Researcher: The starting design is a 65-residue minibinder against a HIT family protein from the Terrabacteria group.

Target: MARMARMSPDNPYLVAELETGYAVLGDNQHIPGYTIFLSKTCAPELHELPPAVRSRFLEEMALVAEATFRACAPRKLNYELLGNSVSHLHWHLFPRYADDPNPTWPVWNNEAWMNAPKLTAIDPGELAAMRDRIRAALEALRQA

Starting binder: SFEELAKFFRQAAQVPGYRGIAYVLLAEMADYGRRNGLTEAQKREFREHVAVLDADPEDYADILN

Modelled complex:
Amino acid sequence: MARMARMSPDNPYLVAELETGYAVLGDNQHIPGYTIFLSKTCAPELHELPPAVRSRFLEEMALVAEATFRACAPRKLNYELLGNSVSHLHWHLFPRYADDPNPTWPVWNNEAWMNAPKLTAIDPGELAAMRDRIRAALEALRQA
Amino acid sequence: SFEELAKFFRQAAQVPGYRGIAYVLLAEMADYGRRNGLTEAQKREFREHVAVLDADPEDYADILN
């Protein structure tokens, strides 16, 4: 049945596994296409990665970012490496759209977006559709 | 290691919007268990993590038995 699809083989958030990390949708799709690139290497700081791994990680992050941009067609993409709450390396990739009420500010200043997960559950069908769009774009880029 | 994955899971599971990360980490802990086996203490923690995500423990019976 669909039991395995909920967790192991069919993670609804997982866009793709790359060599150095995982491309994963953020739950909060009130900014559509919000994507996270999660490092496979446990390090709290980017500069602590061995040089070859760091170079590859940055290249793969940029590839995921390009896929997200192609899939979502935003006006701008914000790239954020923070780590204050969760120290393990992960990039936030925030598509910023033309109708953004606060386009010059980080998304973290948008209280409506910050609170949206408490108010509105993510539609599983919309989540899957976004995941699949970004996955397809990423697969096309990886084959080029 | 299982312990590093579990630490990161505990952090991610408490952050709103990080459910996707938490699922990936649970899958990685399961993969570790399939490759290496889990100690009884690790099985207890893993079951707690399965419950935190409201995942189906039957999907992991092969490593929790």

How does it sit?

Modeller: All structures and binding effects here are computed, not measured. The binder's helix 2 lies across the target's strands, with Ile21 against target Ile36 and Leu38, and Val24 against target Tyr22 and Leu38. In the preceding loop, binder Tyr18 hydrogen-bonds to target His90 and His92. Helix 1 meets target Cys42, Val86 and His88, while helix 4 reaches the N-terminal region.

Researcher: Take R19M+E58D. Binder Arg19 rests on target Tyr13, its backbone hydrogen-bonded to target Asp27, and Glu58 grazes target Arg3.

Modeller: Predicted binding holds level, so the parent sequence stays. Methionine keeps both contacts and also lies against Asp27, while Asp58 still grazes Arg3. A long side chain may matter more than charge at 19.

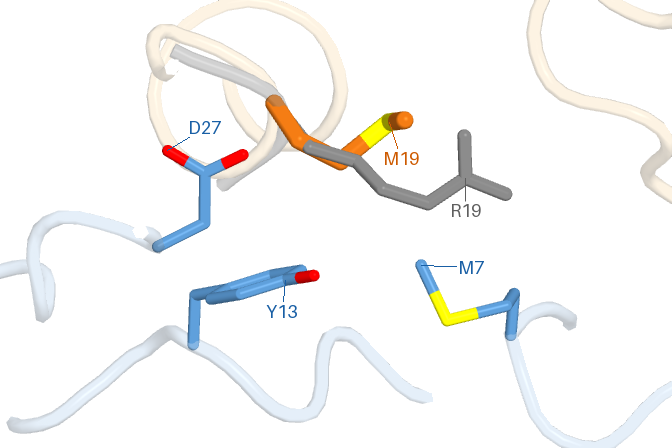
R19M beside target Tyr13 and Asp27, with the old side chain gray, the new one orange and target residues blue. Throughout, dashed lines are the polar contacts of just the one model drawn; the text follows the consensus of the predictions, so the two can differ.

Researcher: What about Y60F? This helix 4 tyrosine only brushes target Ser8.

Modeller: No real change is expected. Phenylalanine makes no lasting contact, and the hydroxyl probably contributed little.

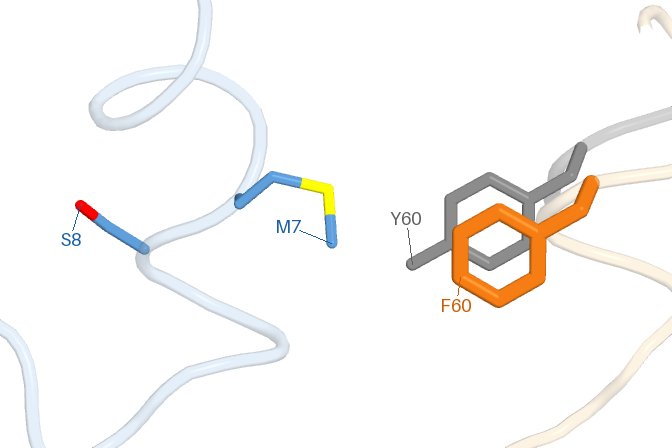
Y60F near target Met7 and Ser8.

Researcher: And Y23K+E58A? Binder Tyr23 lies against target Asn11 and Tyr13, and Glu58 has its faint contact with Arg3.

Modeller: The pair is expected to make little difference. Lys23 keeps only Asn11 and Ala58 loses touch, but binder Gly20 gains a backbone hydrogen bond to Asn11, which may compensate.

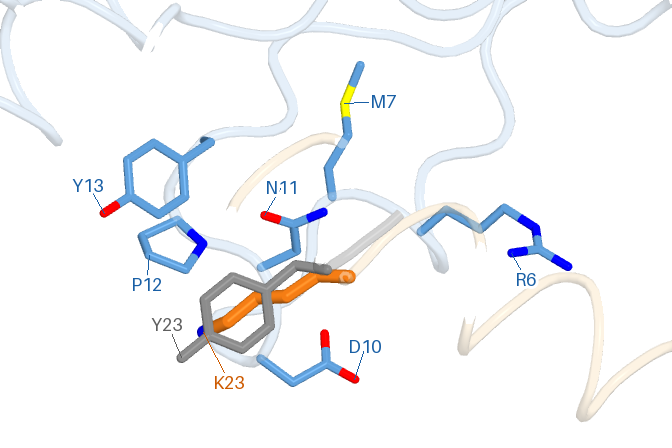
Y23K with target Asn11, Pro12 and Tyr13.

Researcher: E4K reverses a helix 1 charge that sits against target Cys42.

Modeller: That is predicted to be neutral. Lysine meets Cys42 too, suggesting that the contact is indifferent to charge.

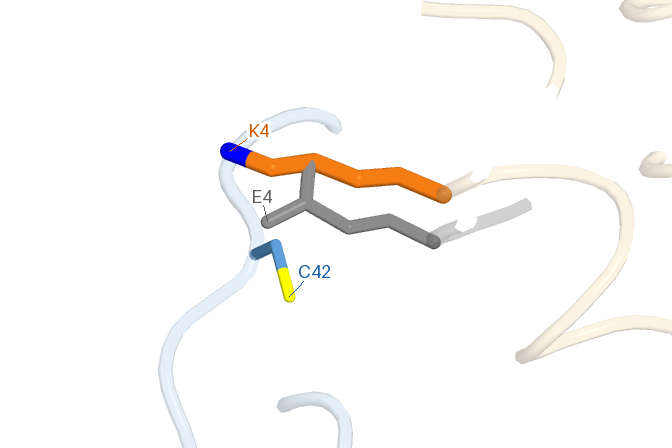
E4K beside target Cys42.

Researcher: Next is Q11N+V15P. Binder Gln11 leans on target Val86, and loop residue Val15 skims target Ser85 and Val86.

Modeller: This mutant is expected to match the parent sequence. The binder shifts, and Pro15 settles on Val86 as the shorter Asn11 withdraws. Binder Tyr18 swaps its hydrogen bond to target His92 for a backbone one to target Asp27. The exchanges seem to cancel.

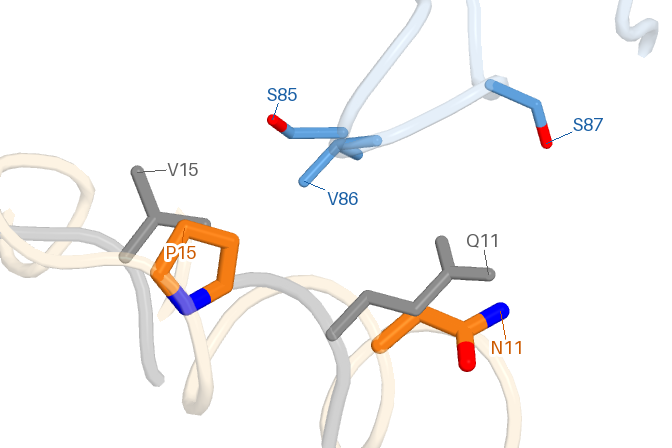
Q11N+V15P with target Ser85, Val86 and Ser87.

Researcher: How about F8Y+Y18L? Binder Phe8 touches target His88, and Tyr18 contacts target Val86 as well as His90 and His92.

Modeller: The expected effect is negligible. Tyr8 adds target Cys42. Leu18 keeps Val86 and gives up the histidines, but binder Ile21 reaches His90, and backbone hydrogen bonds to target Asp27 rearrange. Gains could be masking losses.

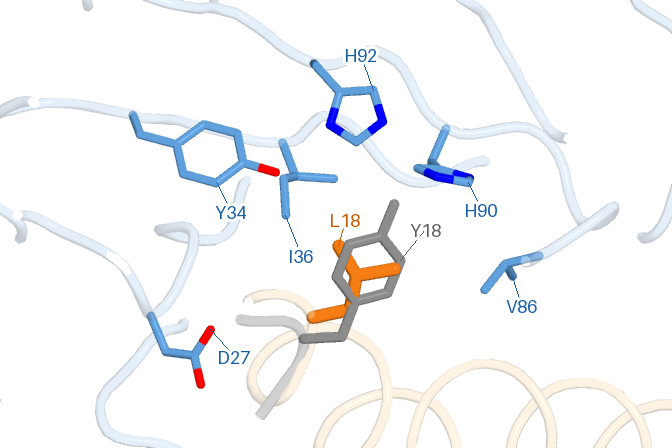
Y18L with target Asp27, Val86, His90 and His92.

Researcher: Y18F+E28D removes the hydroxyl facing those histidines and shortens binder Glu28, which lies against target Tyr22 and hydrogen-bonds to it.

Modeller: Binding is expected to stay much the same. Phe18 touches both histidines without hydrogen-bonding to them and adds target Ile36, so the hydroxyl looks dispensable. Asp28 retains just the hydrogen bond. The starting design is still the parent sequence.

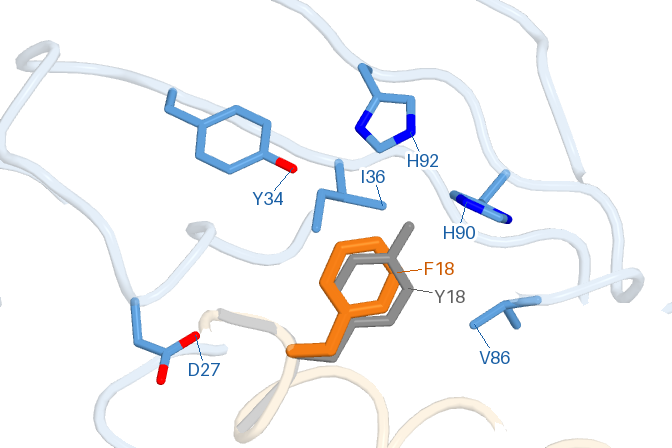
Y18F with target Ile36, Val86, His90 and His92.

Researcher: Then L25F+E28R, both in helix 2? Leu25 has no lasting target contact, and Glu28 has target Tyr22.

Modeller: This is expected to help, and the mutant becomes the parent sequence. The binder repositions, with Phe25 against target Leu38 and His88. Arg28 lies along target Tyr22 and Lys40 and hydrogen-bonds to the Lys40 backbone. The ring plausibly fills a gap while arginine reaches a backbone carbonyl, but their contributions cannot be separated.

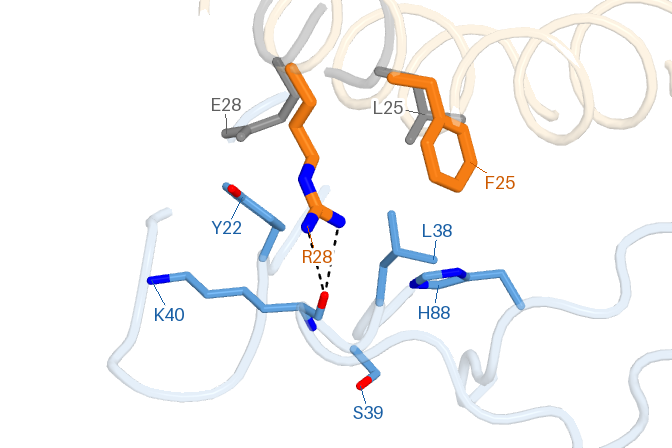
L25F+E28R with target Tyr22, Leu38, Lys40 and His88.

Researcher: What does Y23W do? Binder Tyr23 now covers target Asn11, Pro12 and Tyr13.

Modeller: It is expected neither to help nor to hurt. The larger ring adds target Asp10, perhaps offset because binder Arg19 loses its hydrogen bond to Tyr13 and binder Asp59 leaves target Pro9.

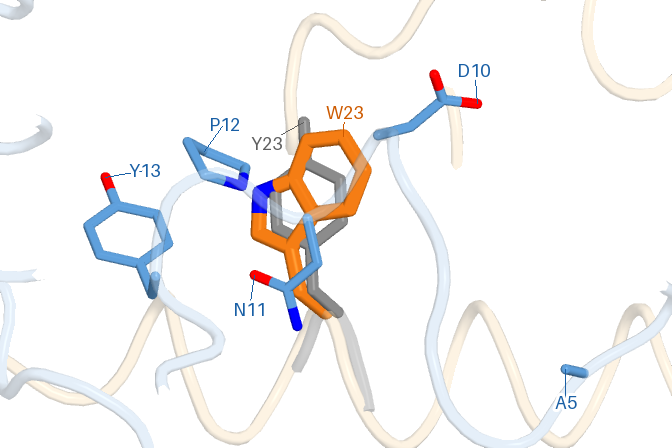
Y23W with target Asp10, Asn11, Pro12 and Tyr13.

Researcher: Consider R19K+D59R. Binder Arg19 has that hydrogen bond and touches target Tyr13 and Asp27, while Asp59 rests on target Pro9.

Modeller: The prediction hardly moves. Lys19 touches the same residues, with a backbone hydrogen bond to Asp27. Arg59 forms a salt bridge with target Asp10, though such pairs often gain little when exposed to water.

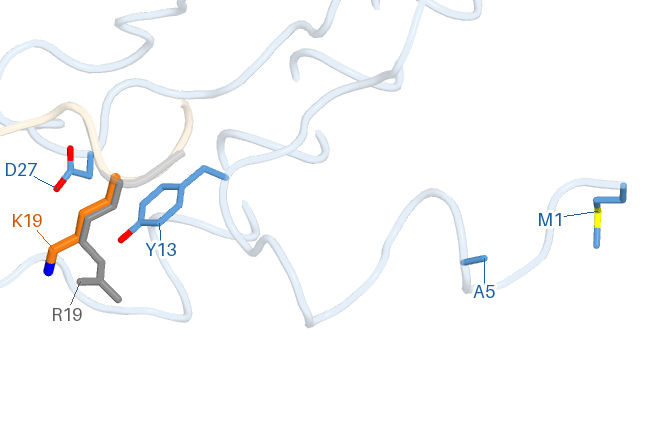
R19K with target Tyr13 and Asp27.

Researcher: And R28F+D59R? Binder Arg28 holds target Tyr22 and Lys40, and Asp59 is on target Pro9.

Modeller: Together they are expected to hurt, so the parent sequence stands. The binder shifts, Phe28 keeps only Tyr22, and Arg59 touches target Asp10 without a salt bridge. Since D59R was tolerated alongside R19K, losing Lys40 and its backbone hydrogen bond is the likelier cause.

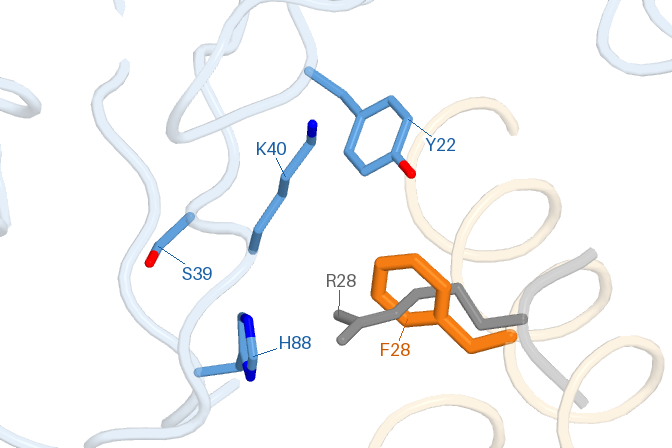
R28F with target Tyr22 and Lys40.

Researcher: Now F8Y+A55L. Binder Phe8 sits against target Cys42 and His88, while Ala55, in a loop, has no stable contact.

Modeller: The pair is expected to help greatly and is carried forward. Tyr8 keeps the same partners, and Leu55 reaches target Pro9. Covering proline's nonpolar ring could explain the gain, but neither mutation appears alone, so the credit stays with the pair.

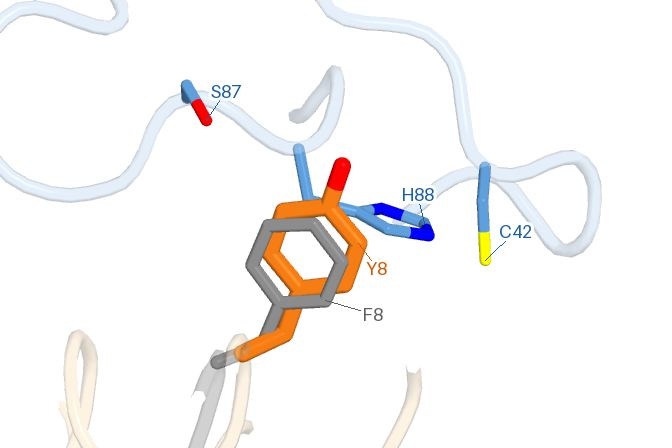
F8Y with target Cys42, Ser87 and His88.

Researcher: What happens with V24A? Binder Val24 sits against target Tyr22 and Leu38.

Modeller: It is expected to hurt badly and is dropped. Alanine loses Tyr22 and only skims target Leu38 and Asn11, and binder Tyr18 comes off target Ile36. Removing two methyl groups probably leaves a hollow in the hydrophobic centre of the interface.

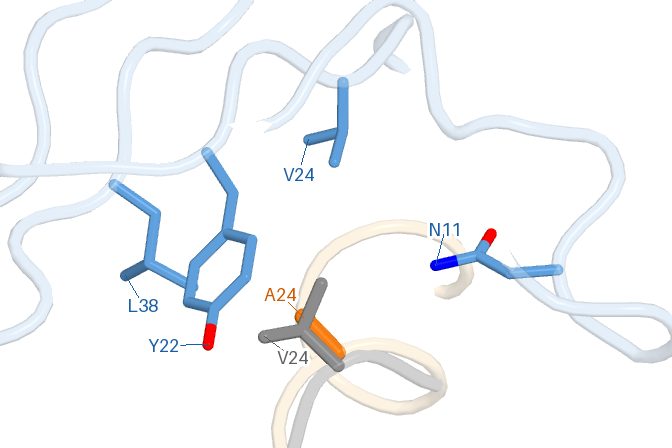
V24A with target Asn11, Tyr22, Val24 and Leu38.

Researcher: Take Y18L+E58K. Binder Tyr18 contacts target Ile36, Val86, His90 and His92, hydrogen-bonding to both histidines, and Glu58 brushes target Arg6.

Modeller: Little change is expected, and the parent sequence remains. Of those partners Leu18 keeps only Ile36, and Lys58 touches nothing steadily. New backbone hydrogen bonds from binder Gly17 and Leu18 to target Asp27 may make up the difference.

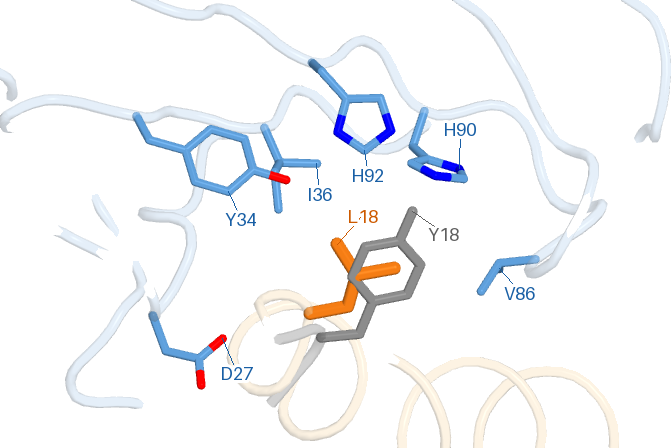
Y18L with target Asp27, Ile36, His90 and His92.

Researcher: And A22L? This helix 2 alanine has no sustained target contact.

Modeller: Leucine is expected to help, giving a new parent sequence. It makes no sustained contact either. Elsewhere, binder Gln11 gains a hydrogen bond to target Ser87 and binder Tyr18 loses one to target His92. The contacts do not explain the gain, though leucine might steady the binder's own fold.

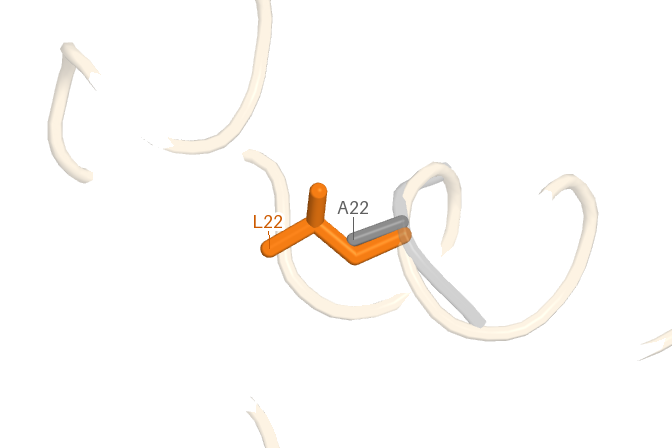
A22L, with no target residue close enough to be drawn.

Researcher: What of D59I, where the binder's aspartate rests on target Pro9?

Modeller: No appreciable effect is expected, so it is not kept. Isoleucine rests there too, and a more hydrophobic side chain apparently adds little.

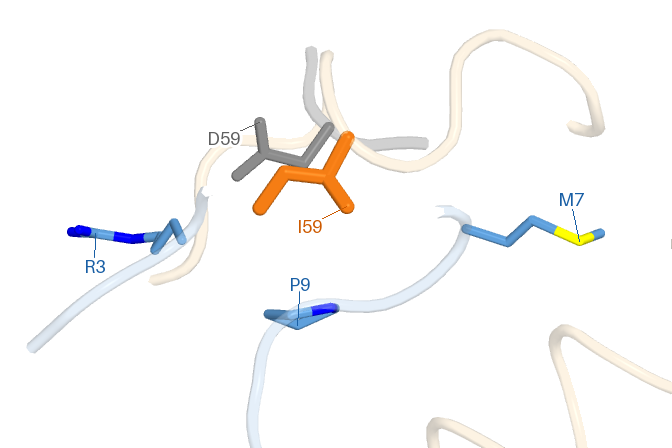
D59I with target Arg3, Met7 and Pro9.

Researcher: Which design comes out best overall?

Modeller: The one carrying F8Y+A22L+L25F+E28R+A55L. It is predicted to bind far better than the start, with a confidently modelled interface.

Its sequence is: SFEELAKYFRQAAQVPGYRGILYVFLARMADYGRRNGLTEAQKREFREHVAVLDLDPEDYADILN

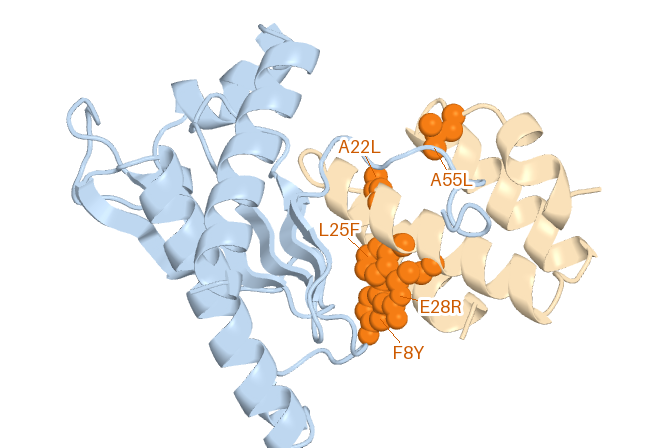
The final complex, with the target pale blue, the binder pale orange and side chains that differ from the start as orange spheres.

Researcher: So what does this target want from a binder?

Modeller: The predictions favor a hydrophobic helix 2 face over target Tyr22, Ile36 and Leu38, made of binder Ile21, Val24 and Phe25, with Arg28 reaching the target's Lys40 backbone. They favor Tyr8 by target Cys42 and His88 together with Leu55 on target Pro9, and leucine at binder position 22, away from direct contact. Binder position 18 accepts aromatic or aliphatic hydrophobes, 19 accepts several long side chains, and 4, 23 and 58 to 60 look tolerant. They argue against shrinking binder Val24 to alanine and, less certainly, against replacing Arg28 with a ring that cannot donate a hydrogen bond.